Tuning an antibody Fv against HNF-1 alpha

The target is the POU-specific atypical domain of human hepatocyte nuclear factor 1-alpha.

Target sequence: KELENLSPEEAAHQKAVVETLLQEDPWRVAKMVKSYLQQHNIPQREVVDTTGLNQSHLSQHLNKGTPMKTQKRAALYTWYVRKQREVAQQFTHAGQ

Starting Fv, numbered sequentially along each chain: VH: EVTLKESGPALVKPTQTLTLTCTFSGFSLSDSSLGVGWIRQPPGKALEWLANIYSLDVKDYNPSLKNRLTISKDTSKNQVVLTMTNMDPVDTATYYCARINETDFDVWGQGTMVTVSS VL: DIQMTQSPSSLSASVGDRVTITCLASEDIKDDLAWYQQKPGKAPKLLIYAADDLQSGVPSRFSGSGSGTDYTLTISSLQPEDFATYYCQQDYDVPWTFGGGTKVEIK

Modelled complex:
Amino acid sequence: KELENLSPEEAAHQKAVVETLLQEDPWRVAKMVKSYLQQHNIPQREVVDTTGLNQSHLSQHLNKGTPMKTQKRAALYTWYVRKQREVAQQFTHAGQ
Amino acid sequence: EVTLKESGPALVKPTQTLTLTCTFSGFSLSDSSLGVGWIRQPPGKALEWLANIYSLDVKDYNPSLKNRLTISKDTSKNQVVLTMTNMDPVDTATYYCARINETDFDVWGQGTMVTVSS
Amino acid sequence: DIQMTQSPSSLSASVGDRVTITCLASEDIKDDLAWYQQKPGKAPKLLIYAADDLQSGVPSRFSGSGSGTDYTLTISSLQPEDFATYYCQQDYDVPWTFGGGTKVEIK
């Protein structure tokens, strides 16, 4: 679990965003995550390596909507939120 | 209240095809977080997973039995059907269907005993 | 296939005893482990999911712990209704597999 490198305020915000995603339809969020990976050319292996999710199950969840445990979706959504922040920071740095 | 009930023959002859129906109430397979699975238990022995079907018609089969198993659903009837071909006396067991909530078998049917004998 | 090795296969205990049952997975299952209770002639009942999350309606004397390959079910103070067979099950990878069971008997 990667919980490091965030201030208390940043961690609370991240948790709040993840909680919001957990309240949405899991299949809708799965399609959002899949679209994000495609747009940014991110291989699913990067998600697997960071989260410890089973690669086959992640692929089935994102592509076919098979159910995923709340704790595993929390890990996936945490990765997703952090990655969006990292990408946004890269554009801020690069676009100056 | 969530319930599931298995139905099918109690006695099957070797080589015949077994068809089991799971009829459930209190939930619908239109819910993307839900599914139904089948598990069997030979008398006095451990549980063995057979197959799952999910709301989006995705299916998983136990690979050791995959050529013998077919799972299907009728969402409007709240039914899931398992077909197992070429039955053998070693397949004698109690057969359960159970609701999959996310990935856990959180509610089980009462089970139906299937005996395979000449 | 992920093999689940459950121990002991049986145990005898008295009401009030602390009981522990272990389950070893042949590879890391990332906390994707459930525990079930089964009484004779009855269907299994889910007790614990995700290694340590208590299912609704299950008494708090039941708890799950562990990570990686090593998992434990604990009954903190055995009650008469707890004499049953217990199974662990992984849902990390297909095929989903169960342990061989642990029968808890009255001493």
């Amino acid at each position: 679990k990667e919980l490091e490198n965030l201030s208390p305020e940043e961690a609370a915000h991240q948790k709040a965003v993840v909680e919001t995603l957990l309240q949405e339809d899991p299949w809708r969020v799965a399609k959002m995550v899949k679209s994000y990976l495609q747009q940014h050319n991110i291989p699913q292996r990067e998600v697997v390596d960071t989260t410890g999710l089973n690669q086959s199950h992640l692929s089935q969840h994102l592509n076919k909507g098979t159910p995923m445990k709340t704790q595993k979706r929390a890990a996936l959504y945490t990765w997703y939120v952090r990655k969006q922040r990292e990408v946004a920071q890269q554009f801020t740095h690069a676009g100056q | 209240e969530v319930t599931l009930k298995e139905s099918g023959p109690a006695l099957v002859k070797p080589t015949q095809t077994l068809t089991l129906t799971c009829t459930f109430s209190g939930f619908s397979l239109s819910d993307s977080s839900l599914g139904v699975g089948w598990i069997r238990q030979p008398p006095g022995k451990a549980l063995e997973w057979l197959a799952n079907i999910y709301s989006l018609d995705v299916k998983d089969y136990n690979p050791s039995l995959k050529n013998r198993l077919t799972i299907s659903k009728d969402t409007s009837k709240n039914q899931v059907v398992l077909t197992m071909t070429n039955m053998d006396p070693v397949d004698t067991a109690t057969y359960y269907c159970a609701r999959i909530n996310e990935t856990d078998f959180d509610v089980w049917g009462q089970g139906t005993m299937v005996t395979v004998s000449s | 296939d992920i093999q689940m090795t459950q121990s002991p296969s049986s145990l005898s205990a008295s009401v009030g005893d602390r009981v522990t049952i272990t389950c070893l997975a042949s590879e890391d299952i990332k906390d994707d482990l459930a525990w079930y209770q089964q009484k004779p002639g009855k269907a299994p009942k889910l007790l614990i999911y995700a290694a340590d999350d208590l299912q609704s309606g299950v008494p708090s004397r039941f708890s799950g712990s562990g990570s990686g390959t090593d998992y434990t079910l604990t009954i903190s103070s055995l009650q008469p209704e707890d004499f049953a067979t217990y199974y662990c099950q992984q849902d990390y990878d297909v095929p989903w597999t169960f342990g061989g069971g642990t029968k808890v008997e009255i001493k």

All structures and binding changes here are computed predictions, not measurements.

Step 1 makes two replacements, VH S32I in CDR-H1 and VH Y54Q in CDR-H2. The binder bearing them is predicted to engage the target far less tightly than the starting design does. Originally, VH S32 hydrogen-bonds to target D25, and the ring of VH Y54 rests against target T66 and P67. Isoleucine has no hydroxyl to offer an aspartate, and glutamine lacks a broad aromatic face. Either loss could matter, but the variant cannot be placed reliably on the target, so its contacts are unknown. We keep the starting design.

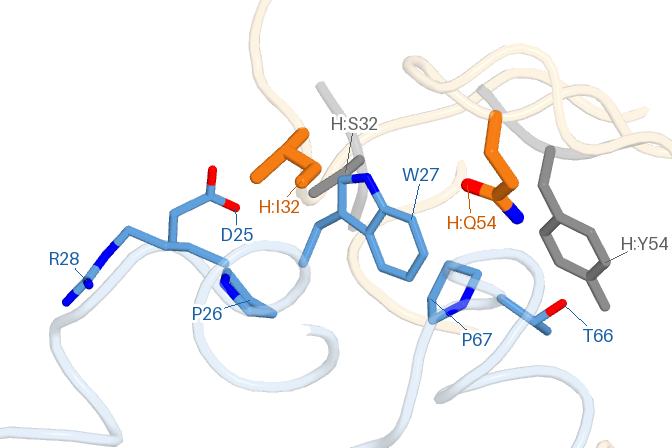
VH S32I and Y54Q near target D25, W27, T66 and P67, with old side chains in gray, new ones in orange and target residues in blue. Only one of the repeated predictions is pictured each time, with dashes for its possible hydrogen bonds; the text goes by what most predictions agree on, which may be fewer bonds.

Step 2 is VH S33R, in CDR-H1. It makes predicted binding stronger. The serine only grazes target P67, whereas the longer arginine hydrogen-bonds to the backbone of target E24 and lies against P26. It also brings a positive charge close to target R73, but the new contacts apparently outweigh that repulsion. We carry VH R33 forward.

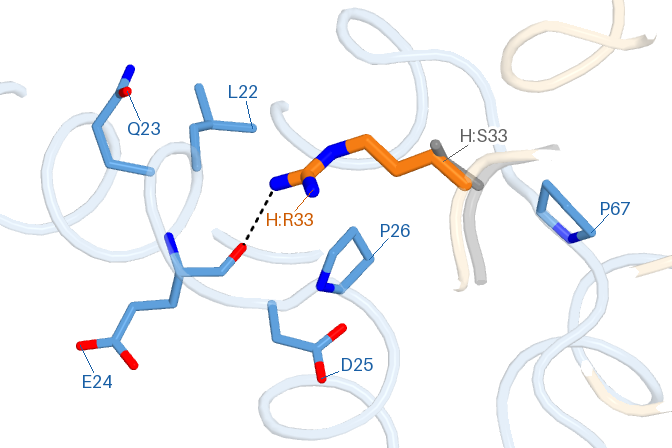
VH S33R with target L22 through P26 and P67.

Step 3 combines VH Y54S with VL D32Q in CDR-L1 and VL Y92L in CDR-L3. Against the target, this variant is predicted to perform far worse than the best design so far. No dependable bound arrangement emerges, so we reason from what is removed: the VH Y54 ring against target T66 and P67, the VL D32 charge that pairs with target K69 and K72, and the VL Y92 ring against target N54. Both variants lacking VH Y54 fare badly, although neither changes it alone. All three replacements are dropped.

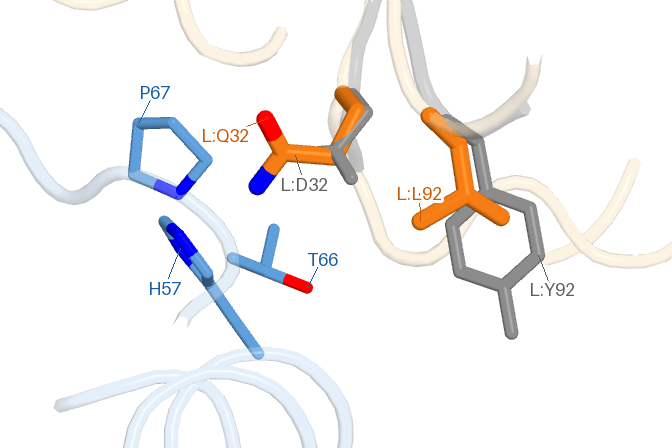
VL D32Q and Y92L, with the old binder laid onto the new pose and target H57, T66 and P67 drawn.

Step 4 tries VH S32T. The binder bearing it is expected to engage the target about as tightly as the best design so far does. Threonine keeps a hydroxyl and the hydrogen bond to target D25 and, being a methyl group larger, also touches target W27. Next door, VH R33 gains a hydrogen bond to the backbone of target L22. Extra contacts evidently need not yield a clear gain, and VH S32 stays.

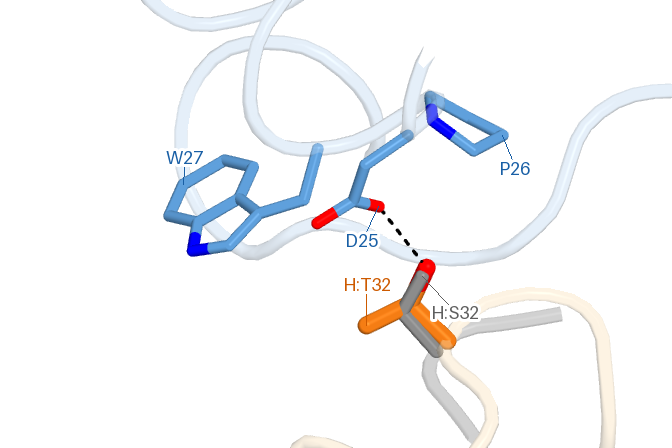
VH S32T beside target D25, P26 and W27.

Step 5 pairs VH S55A in CDR-H2 with VL D93N in CDR-L3. Together they make modelled binding stronger. VH position 55 has no lasting contact with the target as either serine or alanine. At VL 93, the aspartate hardly reaches target N54, while the asparagine, whose amide can both donate and accept, hydrogen-bonds to it. The backbone of VL Y92 also gains a hydrogen bond to target H57. A better-seated CDR-L3 is a plausible explanation, but an indirect effect of VH A55 cannot be excluded. Both replacements go forward.

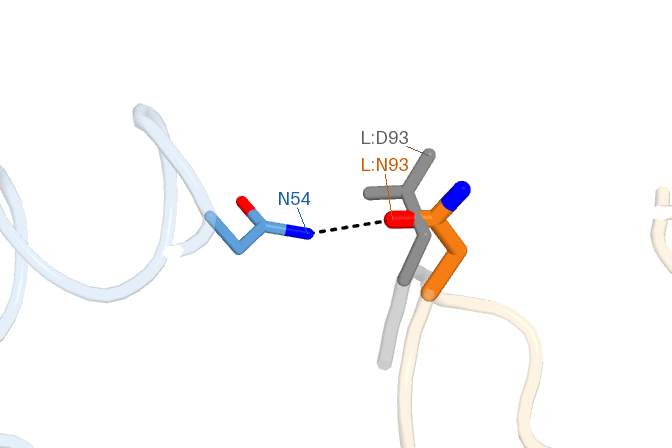
VL D93N beside target N54.

Step 6 introduces VH S32H. Against the target, the variant is predicted to perform on par with the best design so far. Histidine preserves the hydrogen bond to target D25 and lays its ring against D25 and W27. Elsewhere, VH D104 gains a salt bridge to target K69, but VH T103 and VL A50 stop packing against that lysine, and the VL K30 backbone loses its hydrogen bond to target K72. The gains and losses seem to cancel, and we keep the serine.

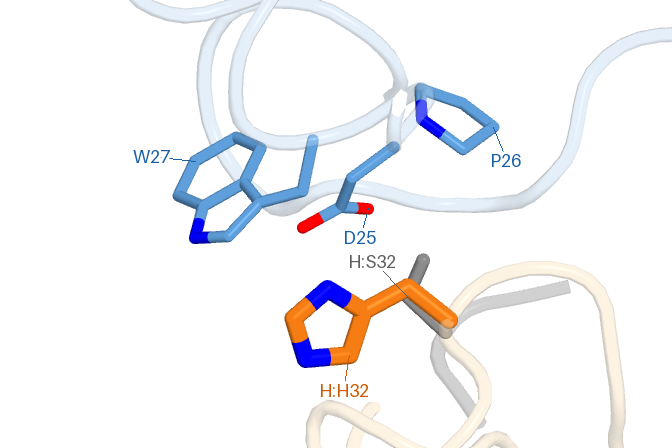
VH S32H beside target D25, P26 and W27.

Step 7 makes two reversions, VH R33S and VL N93D, and adds VH F105L in CDR-H3. The resulting binder is predicted to engage the target less tightly than the best design so far does. Serine at VH 33 gives up the contacts with target E24 and P26. The VH S32 hydrogen bond to target D25 and the VL D32 salt bridge to target K69 disappear too. VL D93 hydrogen-bonds to target N54 here, so that bond does not require asparagine. Losing the arginine is a likely cause, given step 2, though VH 105, which has no consistent target contact in either form, might act indirectly. Nothing is kept.

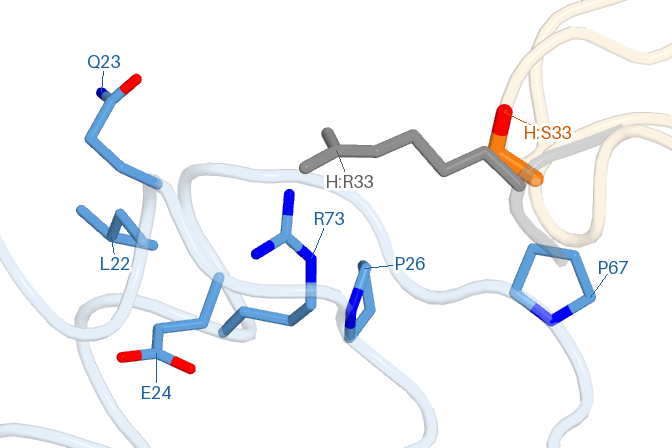
VH R33S with target E24, P26, P67 and R73.

Step 8 is VH V58G, in CDR-H2. It leaves computed binding about the same. Valine leans on target K64, and glycine, having no side chain, gives up that contact. The hydrogen bonds from VL Y92 to target H57 and from VL N93 to target N54 are also lost. None of these seems essential, which weakens our explanation of step 5. The best design so far retains its valine.

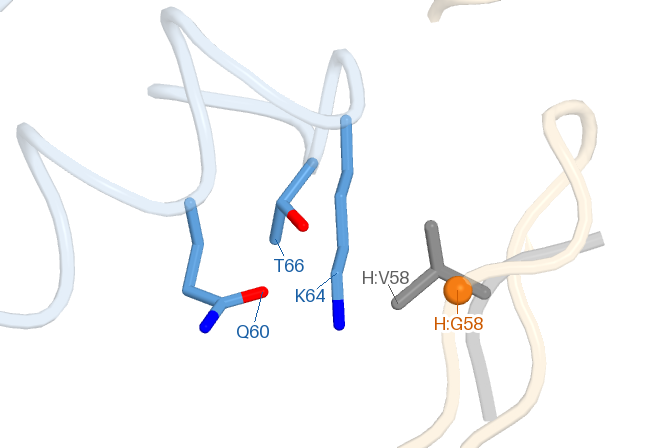
VH V58G near target Q60, K64 and T66.

Step 9 combines VH S32G, VH T103S in CDR-H3 and VL K30Y in CDR-L1. Against the target, the variant is expected to perform far worse than the best design so far. Its position on the target is too uncertain for us to read contacts. Glycine removes the hydroxyl that bonds to target D25. Serine lacks the methyl group of VH T103, a residue that both packs against and hydrogen-bonds to target K69. Tyrosine puts a bulky ring where the VL backbone bonds to target K72. We cannot separate these effects, and all three replacements are discarded.

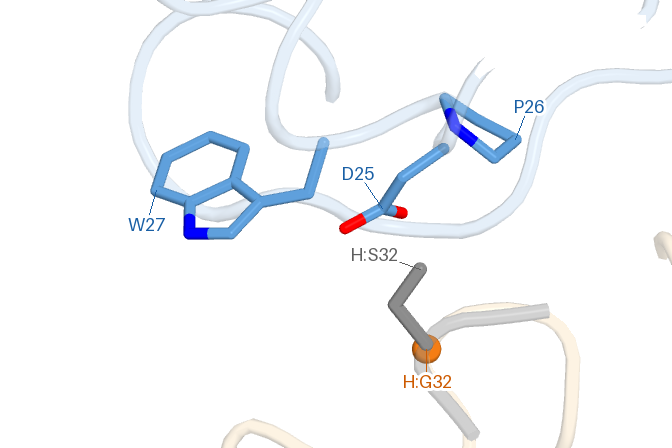
VH S32G beside target D25, P26 and W27.

Step 10 brings together VH R33E, VH V58A and, in CDR-L3, VL W96Y. The binder bearing these is modelled as engaging the target far less tightly than the best design so far does. Glutamate still lies against target P26, but it cannot donate a hydrogen bond as arginine does, and the link to the target E24 backbone is gone. Its charge might seem a better match for target R73, yet no salt bridge forms. VH A58 still touches target K64. VL Y96 just brushes target H57, where the tryptophan makes no regular contact. Suspicion falls on VH 33, although the tryptophan may help support the binding loops. The variant is set aside.

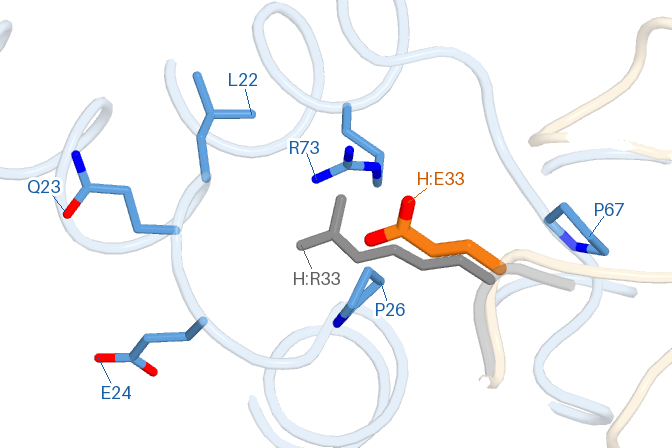
VH R33E with target E24, P26, P67 and R73.

Step 11 applies VH E102Q and D104Y, both in CDR-H3, with VL Y92N. They make predicted binding much weaker. Glutamine at VH 102 preserves the hydrogen bonds to target T70 and the packing against K69, but being neutral, it loses the salt bridge to target R73. VH Y104 settles against target K69 while removing another negative charge near it. VL N92 still hydrogen-bonds to target N54, but loses the tyrosine's packing there and the backbone bond to target H57. Stripping acids from beside a basic patch is a plausible cause, and the lost ring may contribute. None of these goes forward.

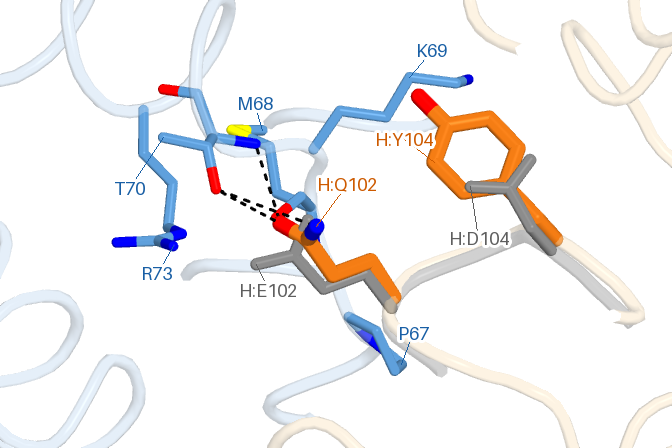
VH E102Q and D104Y with target P67 through T70 and R73.

Step 12 tries VH T103D alone. Against the target, this variant is predicted to perform far worse than the best design so far. Threonine offers target K69 both a hydrogen bond and a surface to pack against. Aspartate could in principle pair with the lysine, but no trustworthy complex is obtained. Target K69 already pairs with VL D32 and D91, so another carboxylate may crowd like charges together while sacrificing the threonine's fit. VH T103 stays.

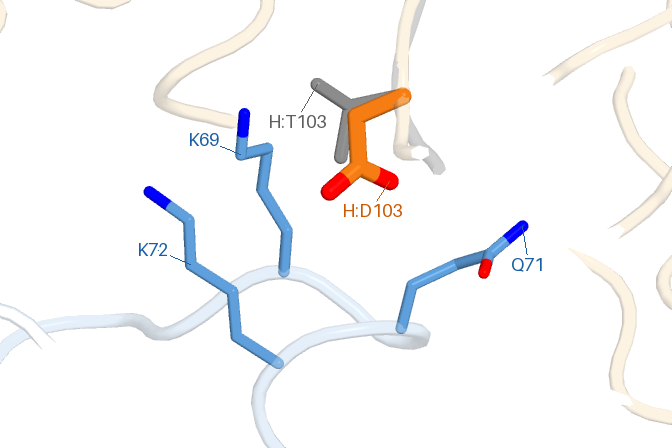
VH T103D, with the old binder laid onto the new pose and target K69, Q71 and K72 drawn.

Step 13 makes VH L56Q and V58D, both in CDR-H2. The binder bearing them is expected to engage the target less tightly than the best design so far does. Glutamine keeps the leucine's contacts with target W27 and G65 and adds a hydrogen bond to W27. Aspartate stays against target K64, adding a salt bridge to it and a hydrogen bond to target T66. The VL Y92 bond to target H57 is lost, but step 8 tolerates that, so the contacts do not explain the decline. Perhaps the new polar groups pay more to shed water than their bonds return. Both replacements are dropped.

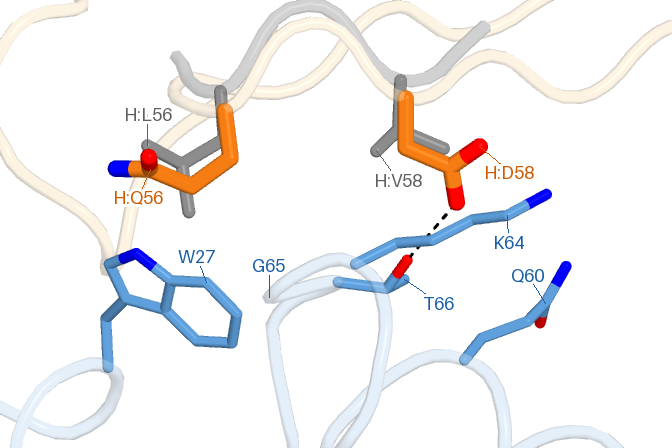
VH L56Q and V58D with target W27, K64, G65 and T66.

Step 14 combines VH S32T, VH V58A and VL K30S. They make predicted binding slightly stronger. VH T32 again bonds to target D25 and adds contact with W27, and VH A58 still reaches target K64. VL S30 keeps the backbone hydrogen bond to target K72 and adds a bond through its hydroxyl, while VL N93 loses its bond to target N54. Since VH S32T alone changes little in step 4, it is tempting to credit VL K30S, which also removes a positive charge near a target lysine, but no variant isolates it. All three replacements are kept.

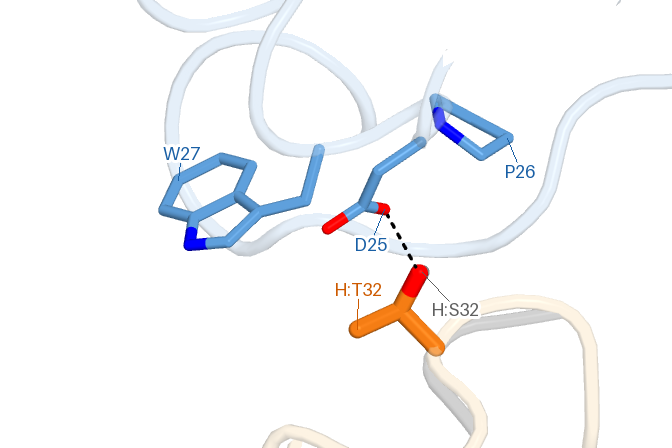
VH S32T beside target D25, P26 and W27.

The design from step 14 is the best overall, and it is predicted to bind far better than the start, with a confidently modelled interface. It carries VH S32T, S33R, S55A and V58A, together with VL K30S and D93N.

Final sequence: VH: EVTLKESGPALVKPTQTLTLTCTFSGFSLSDTRLGVGWIRQPPGKALEWLANIYALDAKDYNPSLKNRLTISKDTSKNQVVLTMTNMDPVDTATYYCARINETDFDVWGQGTMVTVSS VL: DIQMTQSPSSLSASVGDRVTITCLASEDISDDLAWYQQKPGKAPKLLIYAADDLQSGVPSRFSGSGSGTDYTLTISSLQPEDFATYYCQQDYNVPWTFGGGTKVEIK

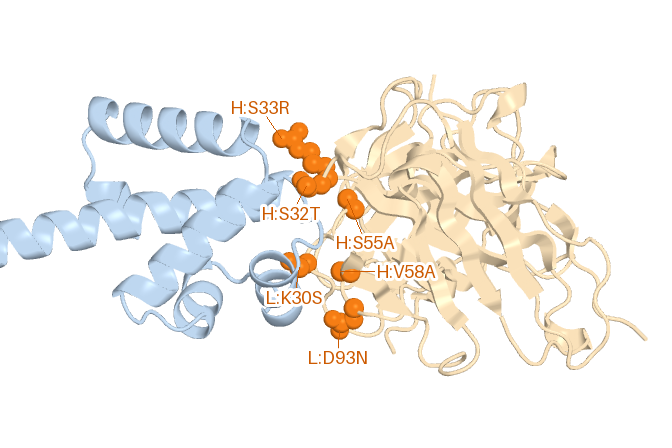
The whole final complex, with the target in pale blue, the binder in pale orange and side chains that differ from the start as orange spheres.

What does this target want from a binder? At its basic patch of K69, K72 and R73, the predictions favor acids at VL 32, VL 91 and VH 102, accompanied by neutral hydroxyl residues: threonine at VH 103 and, more tentatively, serine at VL 30. Along target E24 to W27, they favor arginine at VH 33, the only gain traced to a single replacement, and a hydrogen-bonding side chain at VH 32, where serine, threonine and histidine serve about equally. The better designs also retain the packing of VH Y54 against target T66 and P67, VH L56 against target W27 and G65, and VL Y92 against target N54, though none is tested alone. VH 58 tolerates smaller residues.

The clearest thing to avoid in these predictions is aspartate at VH 103, despite the nearby lysine. Evidence from combined replacements also argues against neutralizing the interface acids, removing the contacting tyrosine rings, putting glutamate at VH 33, giving up the hydrogen bond at VH 32, or making VH 56 and 58 polar together.